The starting design was a nanobody, and its target was CheY, the response regulator that carries chemotaxis signals in bacteria, here from Chitinophaga. Nothing was tested at the bench: the structures are computed models, and each effect was called from a structure prediction model's own score for the interface. Residues are numbered sequentially along each chain as shown.

Target sequence: MIKSILLIDDDADEISILNEAVEMAGSDSTCDWAEGAEKAYGVLRITKPDLILLDYNMPGADGLMCLTEIKKKKELQHIPVIMYSTCINFDMQREAMIKGAFRCIQKPASVYDLVKELKYLFAEV

Starting nanobody sequence: QVQLVESGGGLAQAGGSLRLSCAASGRLSSIKVMAWFRQPPGKEREFVAAGRRNFDFTYYADSVKGRFTISRDNAKNTVYLQMNSLKPEDTAVYYCAASTLLGMTDAENYDYWGQGTQVTVSS

This is the structural model for those sequences.
């Protein structure tokens, strides 16, 4: 059961969208937000989420590097990480999967489509 | 709690083929990745090929891509490495490995290892 989700994304609008979608999916999950990789490392030092949504293409930050750093930590490496971005091509997906991403998801165009993806993820994880 | 047993190694001629098998037993439900590594004489162990548990995603080292194929038989809990177009530089001890993590190429991610099977390729 997914109880906590960490969103790593430098766009503040994304956490509002995620919160709405989680509520619409009928989930009691709580969502935390980290604005970029450095803040994410601080949050992950204190908490262990059940699921991480990681923006692949953050300005000034490398989402793949963030994935790699998370997967180096023994206390974090088992947490499923979903690469979650507006633009993900096949080479990006392949590289993320090799580095241990659970899946890669292109950010849906609507909150309704995000609800569908979340329900699928909650059943899969 | 997971045991891996390799077989199928031996002597081959350059250009020939061999098929390695890795029989897995024990508590397999937590295993997410199965892989082959090899250790050439006098060298460090290196990644060869891996597949996620149901092998919907596989990955190969550049040195073997196109020549080697990793596969599985779910009914027998067995992973195979089909090695075609063998070269003398493929000579190594081949190890089967299993991981509860999703990262594929880093040997440190693998918790379970077989004893290894020798493959020798002569010119």
């Amino acid at each position: 059961m997914i109880k906590s989700i960490l969103l790593i994304d430098d766009d503040a609008d994304e956490i509002s969208i995620l919160n709405e979608a989680v509520e619409m999916a009928g989930s009691d999950s709580t969502c935390d937000w980290a604005e970029g990789a450095e803040k994410a490392y601080g949050v992950l030092r204190i908490t262990k989420p059940d699921l991480i949504l990681l923006d692949y293409n953050m300005p000034g930050a490398d989402g793949l590097m963030c994935l790699t750093e998370i997967k180096k930590k023994k206390e974090l490496q088992h947490i499923p990480v979903i690469m979650y971005s507006t633009c993900i091509n096949f080479d990006m997906q392949r590289e993320a999967m090799i580095k241990g991403a659970f899946r890669c998801i292109q950010k849906p165009a609507s909150v309704y489509d995000l609800v569908k993806e979340l329900k699928y993820l909650f059943a899969e994880v | 709690q997971v045991q891996l047993v390799e077989s199928g190694g031996g002597l081959a001629q350059a250009g020939g083929s061999l098929r390695l098998s890795c029989a897995a037993s024990g508590r397999l439900s937590s295993i997410k990745v199965m892989a082959w590594f090899r250790q050439p004489p006098g060298k460090e162990r290196e990644f060869v090929a891996a597949g996620r548990r149901n092998f919907d995603f596989t990955y190969y080292a550049d040195s073997v891509k196109g020549r080697f194929t990793i596969s599985r038989d779910n009914a027998k809990n067995t992973v195979y490495l089909q090695m075609n177009s063998l070269k003398p530089e493929d000579t190594a001890v081949y190890y089967c490995a299993a991981s509860t993590l999703l990262g594929m190429t880093d040997a440190e991610n693998y918790d379970y290892w077989g004893q290894g099977t020798q493959v020798t390729v002569s010119s």

In the starting model, the nanobody sat on the target with its second and third CDR loops, over a surface that runs from M97 and I98 through K99, G100 and A101 to F102, with R94 and Q77 close by. From CDR2, R52 reached the target's backbone at M97, A101 and F102 through its side chain and also lay against M97. F57 rested on R94, M97 and I98, and Y59 covered R94 and I98. From CDR3, L101 lay against Q77, L102 sat on G100 and F102, and M104 paired backbone to backbone with I98 while its side chain covered the same residue. One awkward spot was the nanobody's framework residue K65, which lay near R94, a residue of the same charge.

The first variant carried L102R, in CDR3, and it was a poorer predicted binder than the starting design. L102 had rested on G100 and F102 of the target, and R102 still touched both, so the contacts alone don't explain the drop. A likely reason is that a charged side chain gained nothing to pair with there, while leucine's greasy surface suited F102. The starting design remained the current lead.

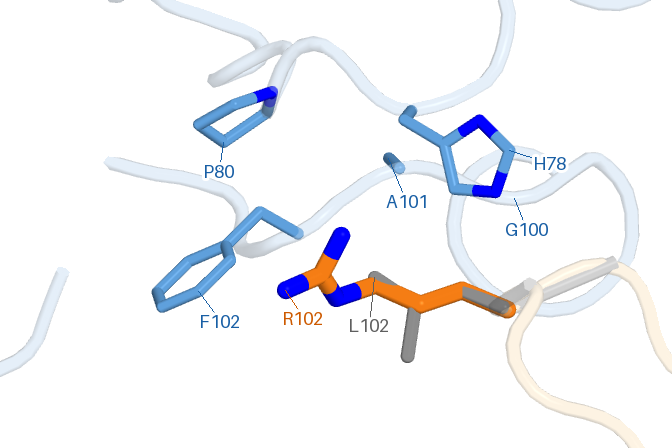
Close-up of L102R, with the old side chain in gray, the new one in orange, and target residues H78, P80, G100, A101 and F102 in blue. These views use one predicted model apiece and draw its polar contacts as dashes; some don't hold up in repeat predictions, and the text doesn't count them.

At the same position, the next variant carried L102K. Predicted binding was much weaker than for the current lead, still the starting design. The model no longer settled on a placement it could trust, so there are no new contacts to interpret. What was given up was leucine's contact with G100 and F102, and a charged lysine was probably a poor replacement beside the aromatic F102.

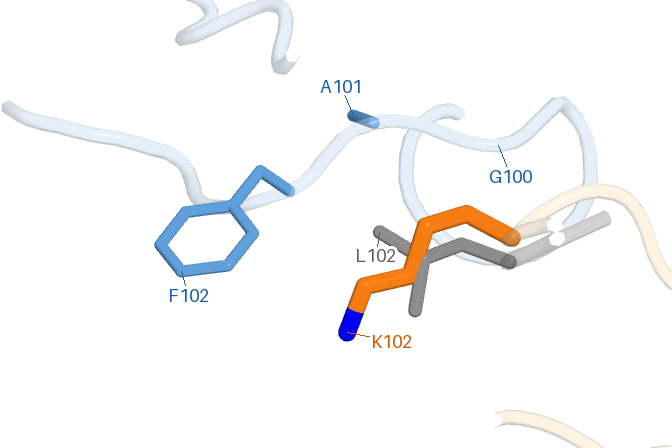
Close-up of L102K, with target residues G100, A101 and F102.

T105N came next, a little further along CDR3, and computed binding was essentially unchanged. In the lead, T105 only grazed I98 on the target; N105 lay more fully against it. The extra contact brought no visible gain, perhaps because a polar asparagine has little to offer the greasy side chain of I98. The mutation was not carried forward.

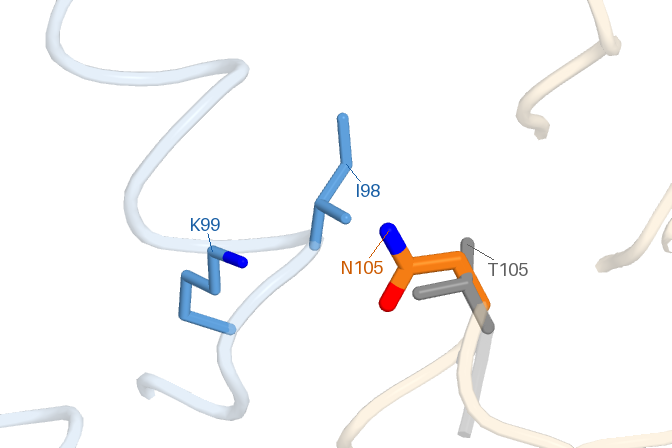
Close-up of T105N, with target residues I98 and K99.

The variant with Y59F, in CDR2, was about as good a predicted binder as the current lead. Y59 had lain across the target's R94 and I98, whereas F59 kept I98 and lost R94. The two side chains differ only by a hydroxyl group, so that group, and the contact with R94, probably mattered little here. The lead stayed as it was, with tyrosine at this position.

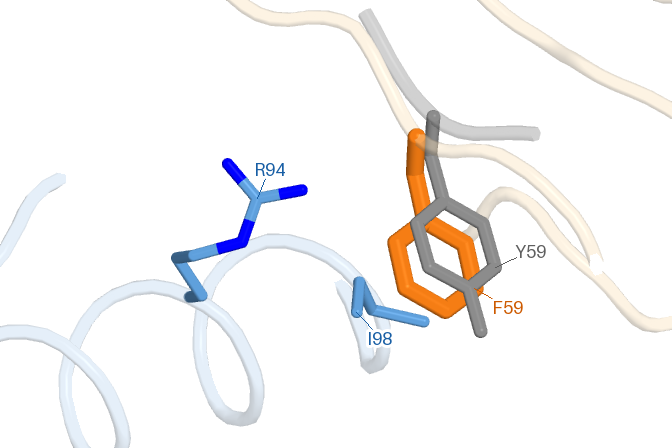
Close-up of Y59F, with target residues R94 and I98.

L102F returned to the CDR3 position that faces G100 and F102. It was a poorer predicted binder than the lead. F102 of the nanobody touched the same two target residues that leucine had, G100 and the target's own F102, so the contact list again doesn't show what went wrong. Since phenylalanine is as greasy as leucine, its larger, flat ring may simply have suited the space less well.

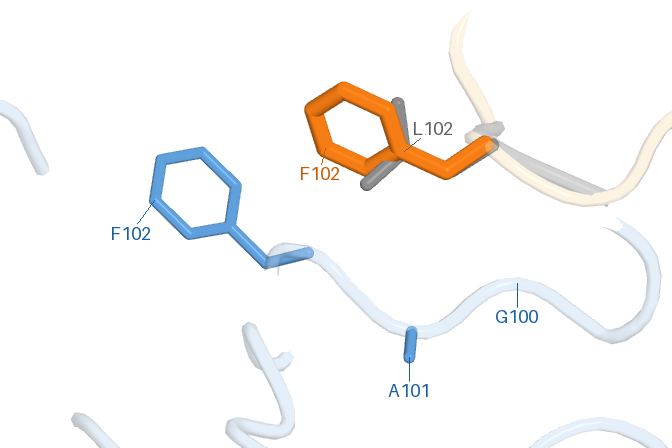
Close-up of L102F, with target residues G100, A101 and F102.

With G103P, one residue further along CDR3, the variant was a better predicted binder than the starting design, and it became the current lead. G103 had made only slight contact with I98, K99 and G100 of the target. P103 lay firmly against K71, K99 and G100. Glycine has no side chain to offer, so the added surface of proline is a plausible source of the gain. P103 was carried into everything that followed.

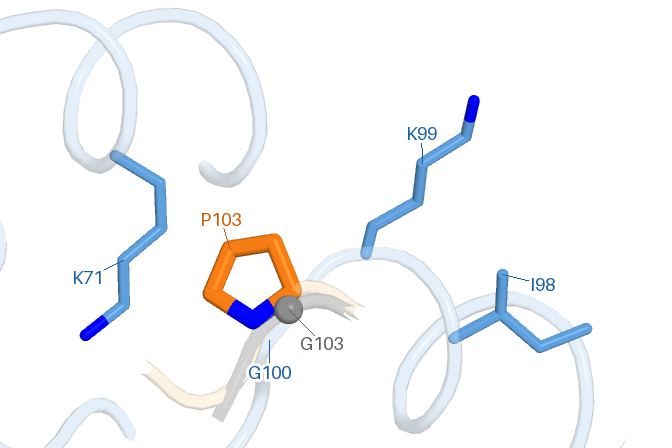
Close-up of G103P, with target residues K71, I98, K99 and G100.

On that new lead, a variant carried F57M in CDR2. Predicted binding was far weaker. F57 had been resting on R94, M97 and I98 of the target, and with methionine in its place the model offered no placement firm enough to read contacts from. Methionine is greasy too, so what was missed was probably the broad aromatic ring.

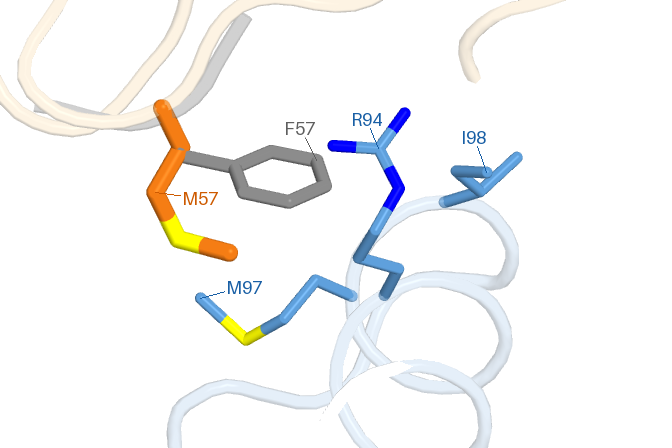
Close-up of F57M, with the variant laid onto the earlier design's pose and target residues R94, M97 and I98 shown.

L102R was then repeated, this time beside P103. Computed binding went down again relative to the current lead. Here the arginine made only faint contact with I98 and G100, and the contact with the target's F102 was gone. That fits the earlier inference that a charged side chain is a poor stand-in for leucine at this spot, with or without the proline next to it.

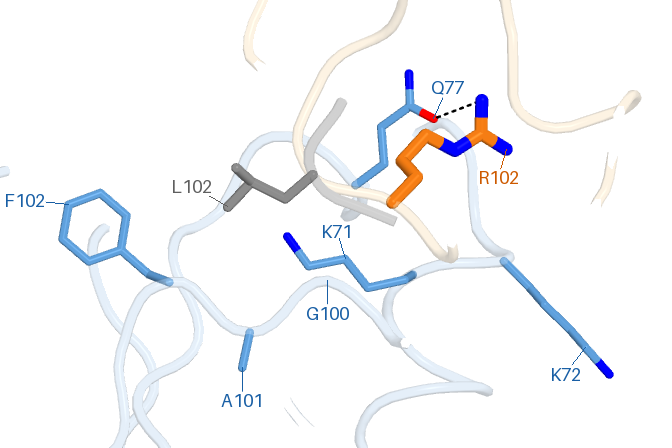
Close-up of L102R in the design with P103, with target residues K71, K72, Q77, G100, A101 and F102.

Y59M, back in CDR2, made a poorer predicted binder than the lead. In this lead Y59 touched I98 but no longer R94, and M59 touched I98 as well, so the listed contacts were the same before and after. The difference may lie in the lost aromatic ring, which the earlier phenylalanine variant had kept.

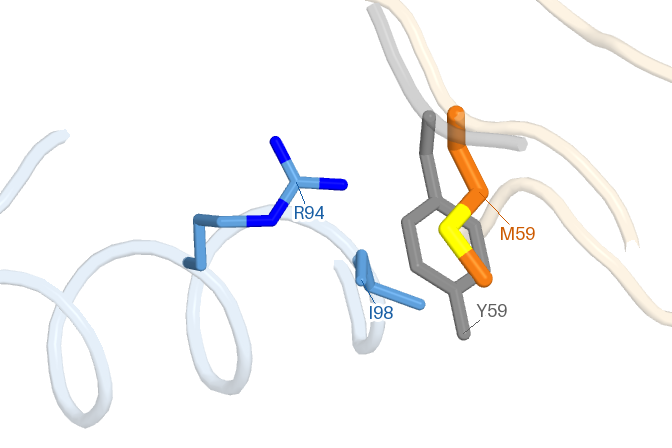
Close-up of Y59M, with target residues R94 and I98.

The following variant had L102Y, and its predicted binding was far weaker than the lead's. The model gave no dependable placement, so only the loss of leucine's contacts with G100 and F102 can be described. Tyrosine is both bulkier than leucine and more polar, and either property could have counted against it.

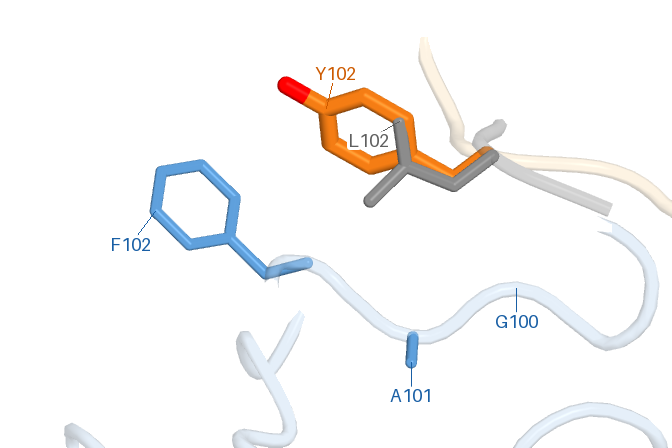
Close-up of L102Y, with target residues G100, A101 and F102.

Y59L left the variant a poorer predicted binder than the current lead. As with methionine, L59 still lay against the target's I98, just as tyrosine had. Being greasy and in contact with I98 was evidently not enough in the model, and the missing aromatic ring is again the simplest explanation.

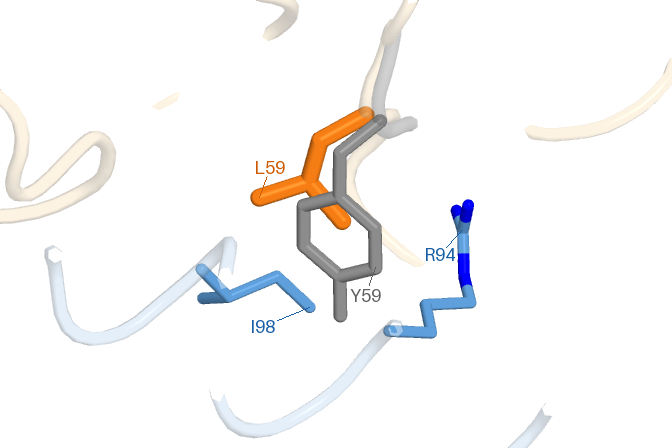
Close-up of Y59L, with target residues R94 and I98.

F57W kept an aromatic ring at the other key CDR2 position, and it too was predicted to bind less well than the lead. F57 had covered R94, M97 and I98 on the target; W57 held on to R94 and M97, picked up Q93 and lost I98. Tryptophan is larger than phenylalanine, and its extra bulk may have shifted the contact away from I98.

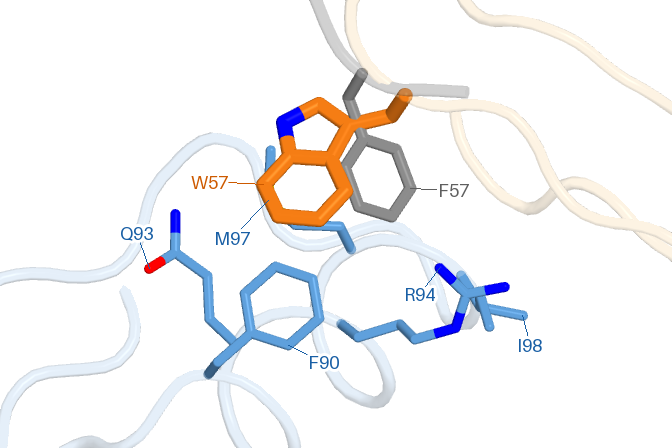
Close-up of F57W, with target residues F90, Q93, R94, M97 and I98.

The variant carrying F55V, also in CDR2, was a better predicted binder than the lead with P103, and it became the new lead. Neither F55 nor V55 held a steady contact with the target. The one listed change was nearby, where the backbone of the nanobody's T58 gained a hydrogen bond to R94. The contacts don't show how the smaller side chain led to this, or whether that bond accounts for the gain. V55 was kept alongside P103.

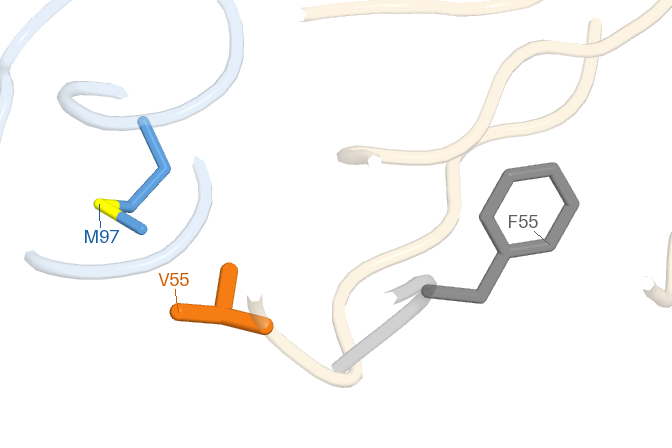
Close-up of F55V, with the old binder laid onto the new pose and target residue M97 shown.

N54D, next door in CDR2, raised computed binding over the lead with P103 and V55, and it was carried forward as well. N54 had made no steady contact, while D54 formed a salt bridge with the target's R103. There were costs: the nanobody's R52 lost both its hydrogen bond to the backbone of M97 and its contact with that residue's side chain, and it now lay near R103, a like charge. The T58 bond to R94 also disappeared. The new pairing of opposite charges probably outweighed these losses.

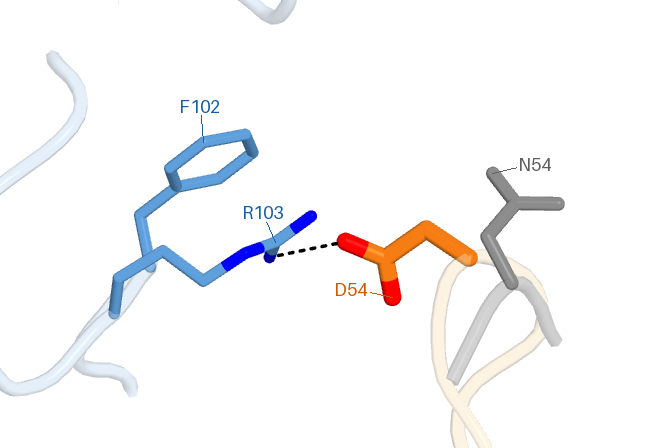
Close-up of N54D, with target residues F102 and R103.

On the lead that now held P103, V55 and D54, V55N was a poorer predicted binder. V55 had lightly touched M97 and R103 of the target, and N55 kept only the light touch on M97. More strikingly, the neighboring D54 lost its salt bridge with R103, although R52 was also no longer crowded against that arginine. Losing the salt bridge is the likeliest reason for the drop.

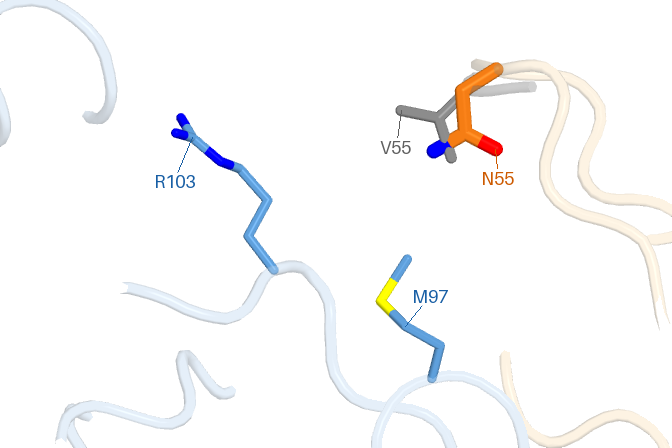
Close-up of V55N, with target residues M97 and R103.

P103R, in CDR3, also made a poorer predicted binder than the same lead. P103 had lain against K71, K99 and G100 of the target. R103 of the nanobody still covered K71 and K99, and its side chain gained a hydrogen bond to the backbone of K71, but contact with G100 was lost. Placing a positive charge beside two lysines probably cost more than the new bond returned.

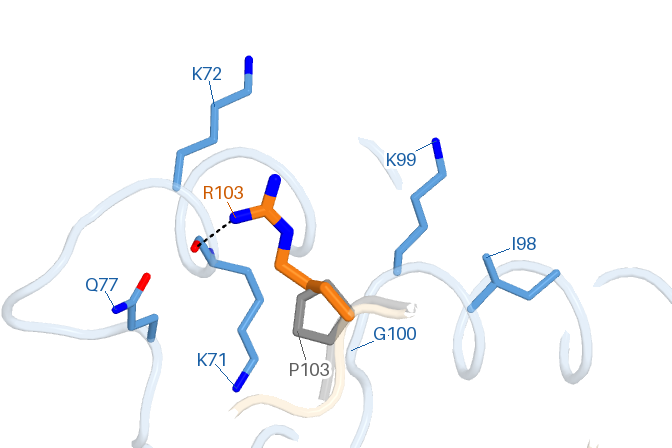
Close-up of P103R, with target residues K71, K72, Q77, I98, K99 and G100.

The overall best was therefore the design with G103P, F55V and N54D together, predicted to be a far better binder than the starting nanobody, with a confidently modelled interface.

Best nanobody sequence: QVQLVESGGGLAQAGGSLRLSCAASGRLSSIKVMAWFRQPPGKEREFVAAGRRDVDFTYYADSVKGRFTISRDNAKNTVYLQMNSLKPEDTAVYYCAASTLLPMTDAENYDYWGQGTQVTVSS

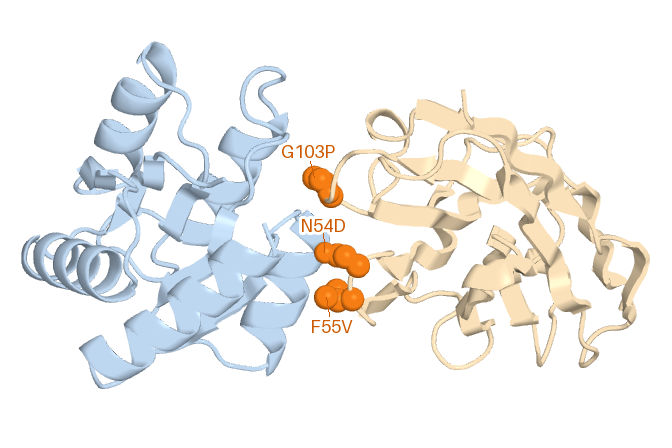
The whole final complex, with the target in pale blue, the nanobody in pale orange, and the side chains that differ from the start as orange spheres.

For this face of CheY, the predictions favor a nanobody that combines snug greasy contacts with one well-placed negative charge. Position 57 wants phenylalanine over R94, M97 and I98; methionine and tryptophan both fell short. Position 59 wants an aromatic ring against I98, with tyrosine and phenylalanine about equal and methionine and leucine poorer. Position 102 wants leucine against G100 and F102, since arginine, lysine, phenylalanine and tyrosine all lowered predicted binding. Position 103 favors proline over both glycine and arginine, beside K71, K99 and G100. At position 54, aspartate is favored over asparagine, most likely for its salt bridge with the target's R103. Position 55 favors valine over phenylalanine and asparagine, though the reason is less clear. Position 105 tolerated asparagine in place of threonine. R52, L101 and M104 were never varied, so their contacts in the final model, with the backbone of A101 and F102, with Q77 and H78, and with I98, suggest a role without proving one. The main things to avoid are added positive charge at positions 102 and 103, near a surface already rich in lysine and arginine, and swaps that keep a side chain greasy but change its shape at 57, 59 or 102.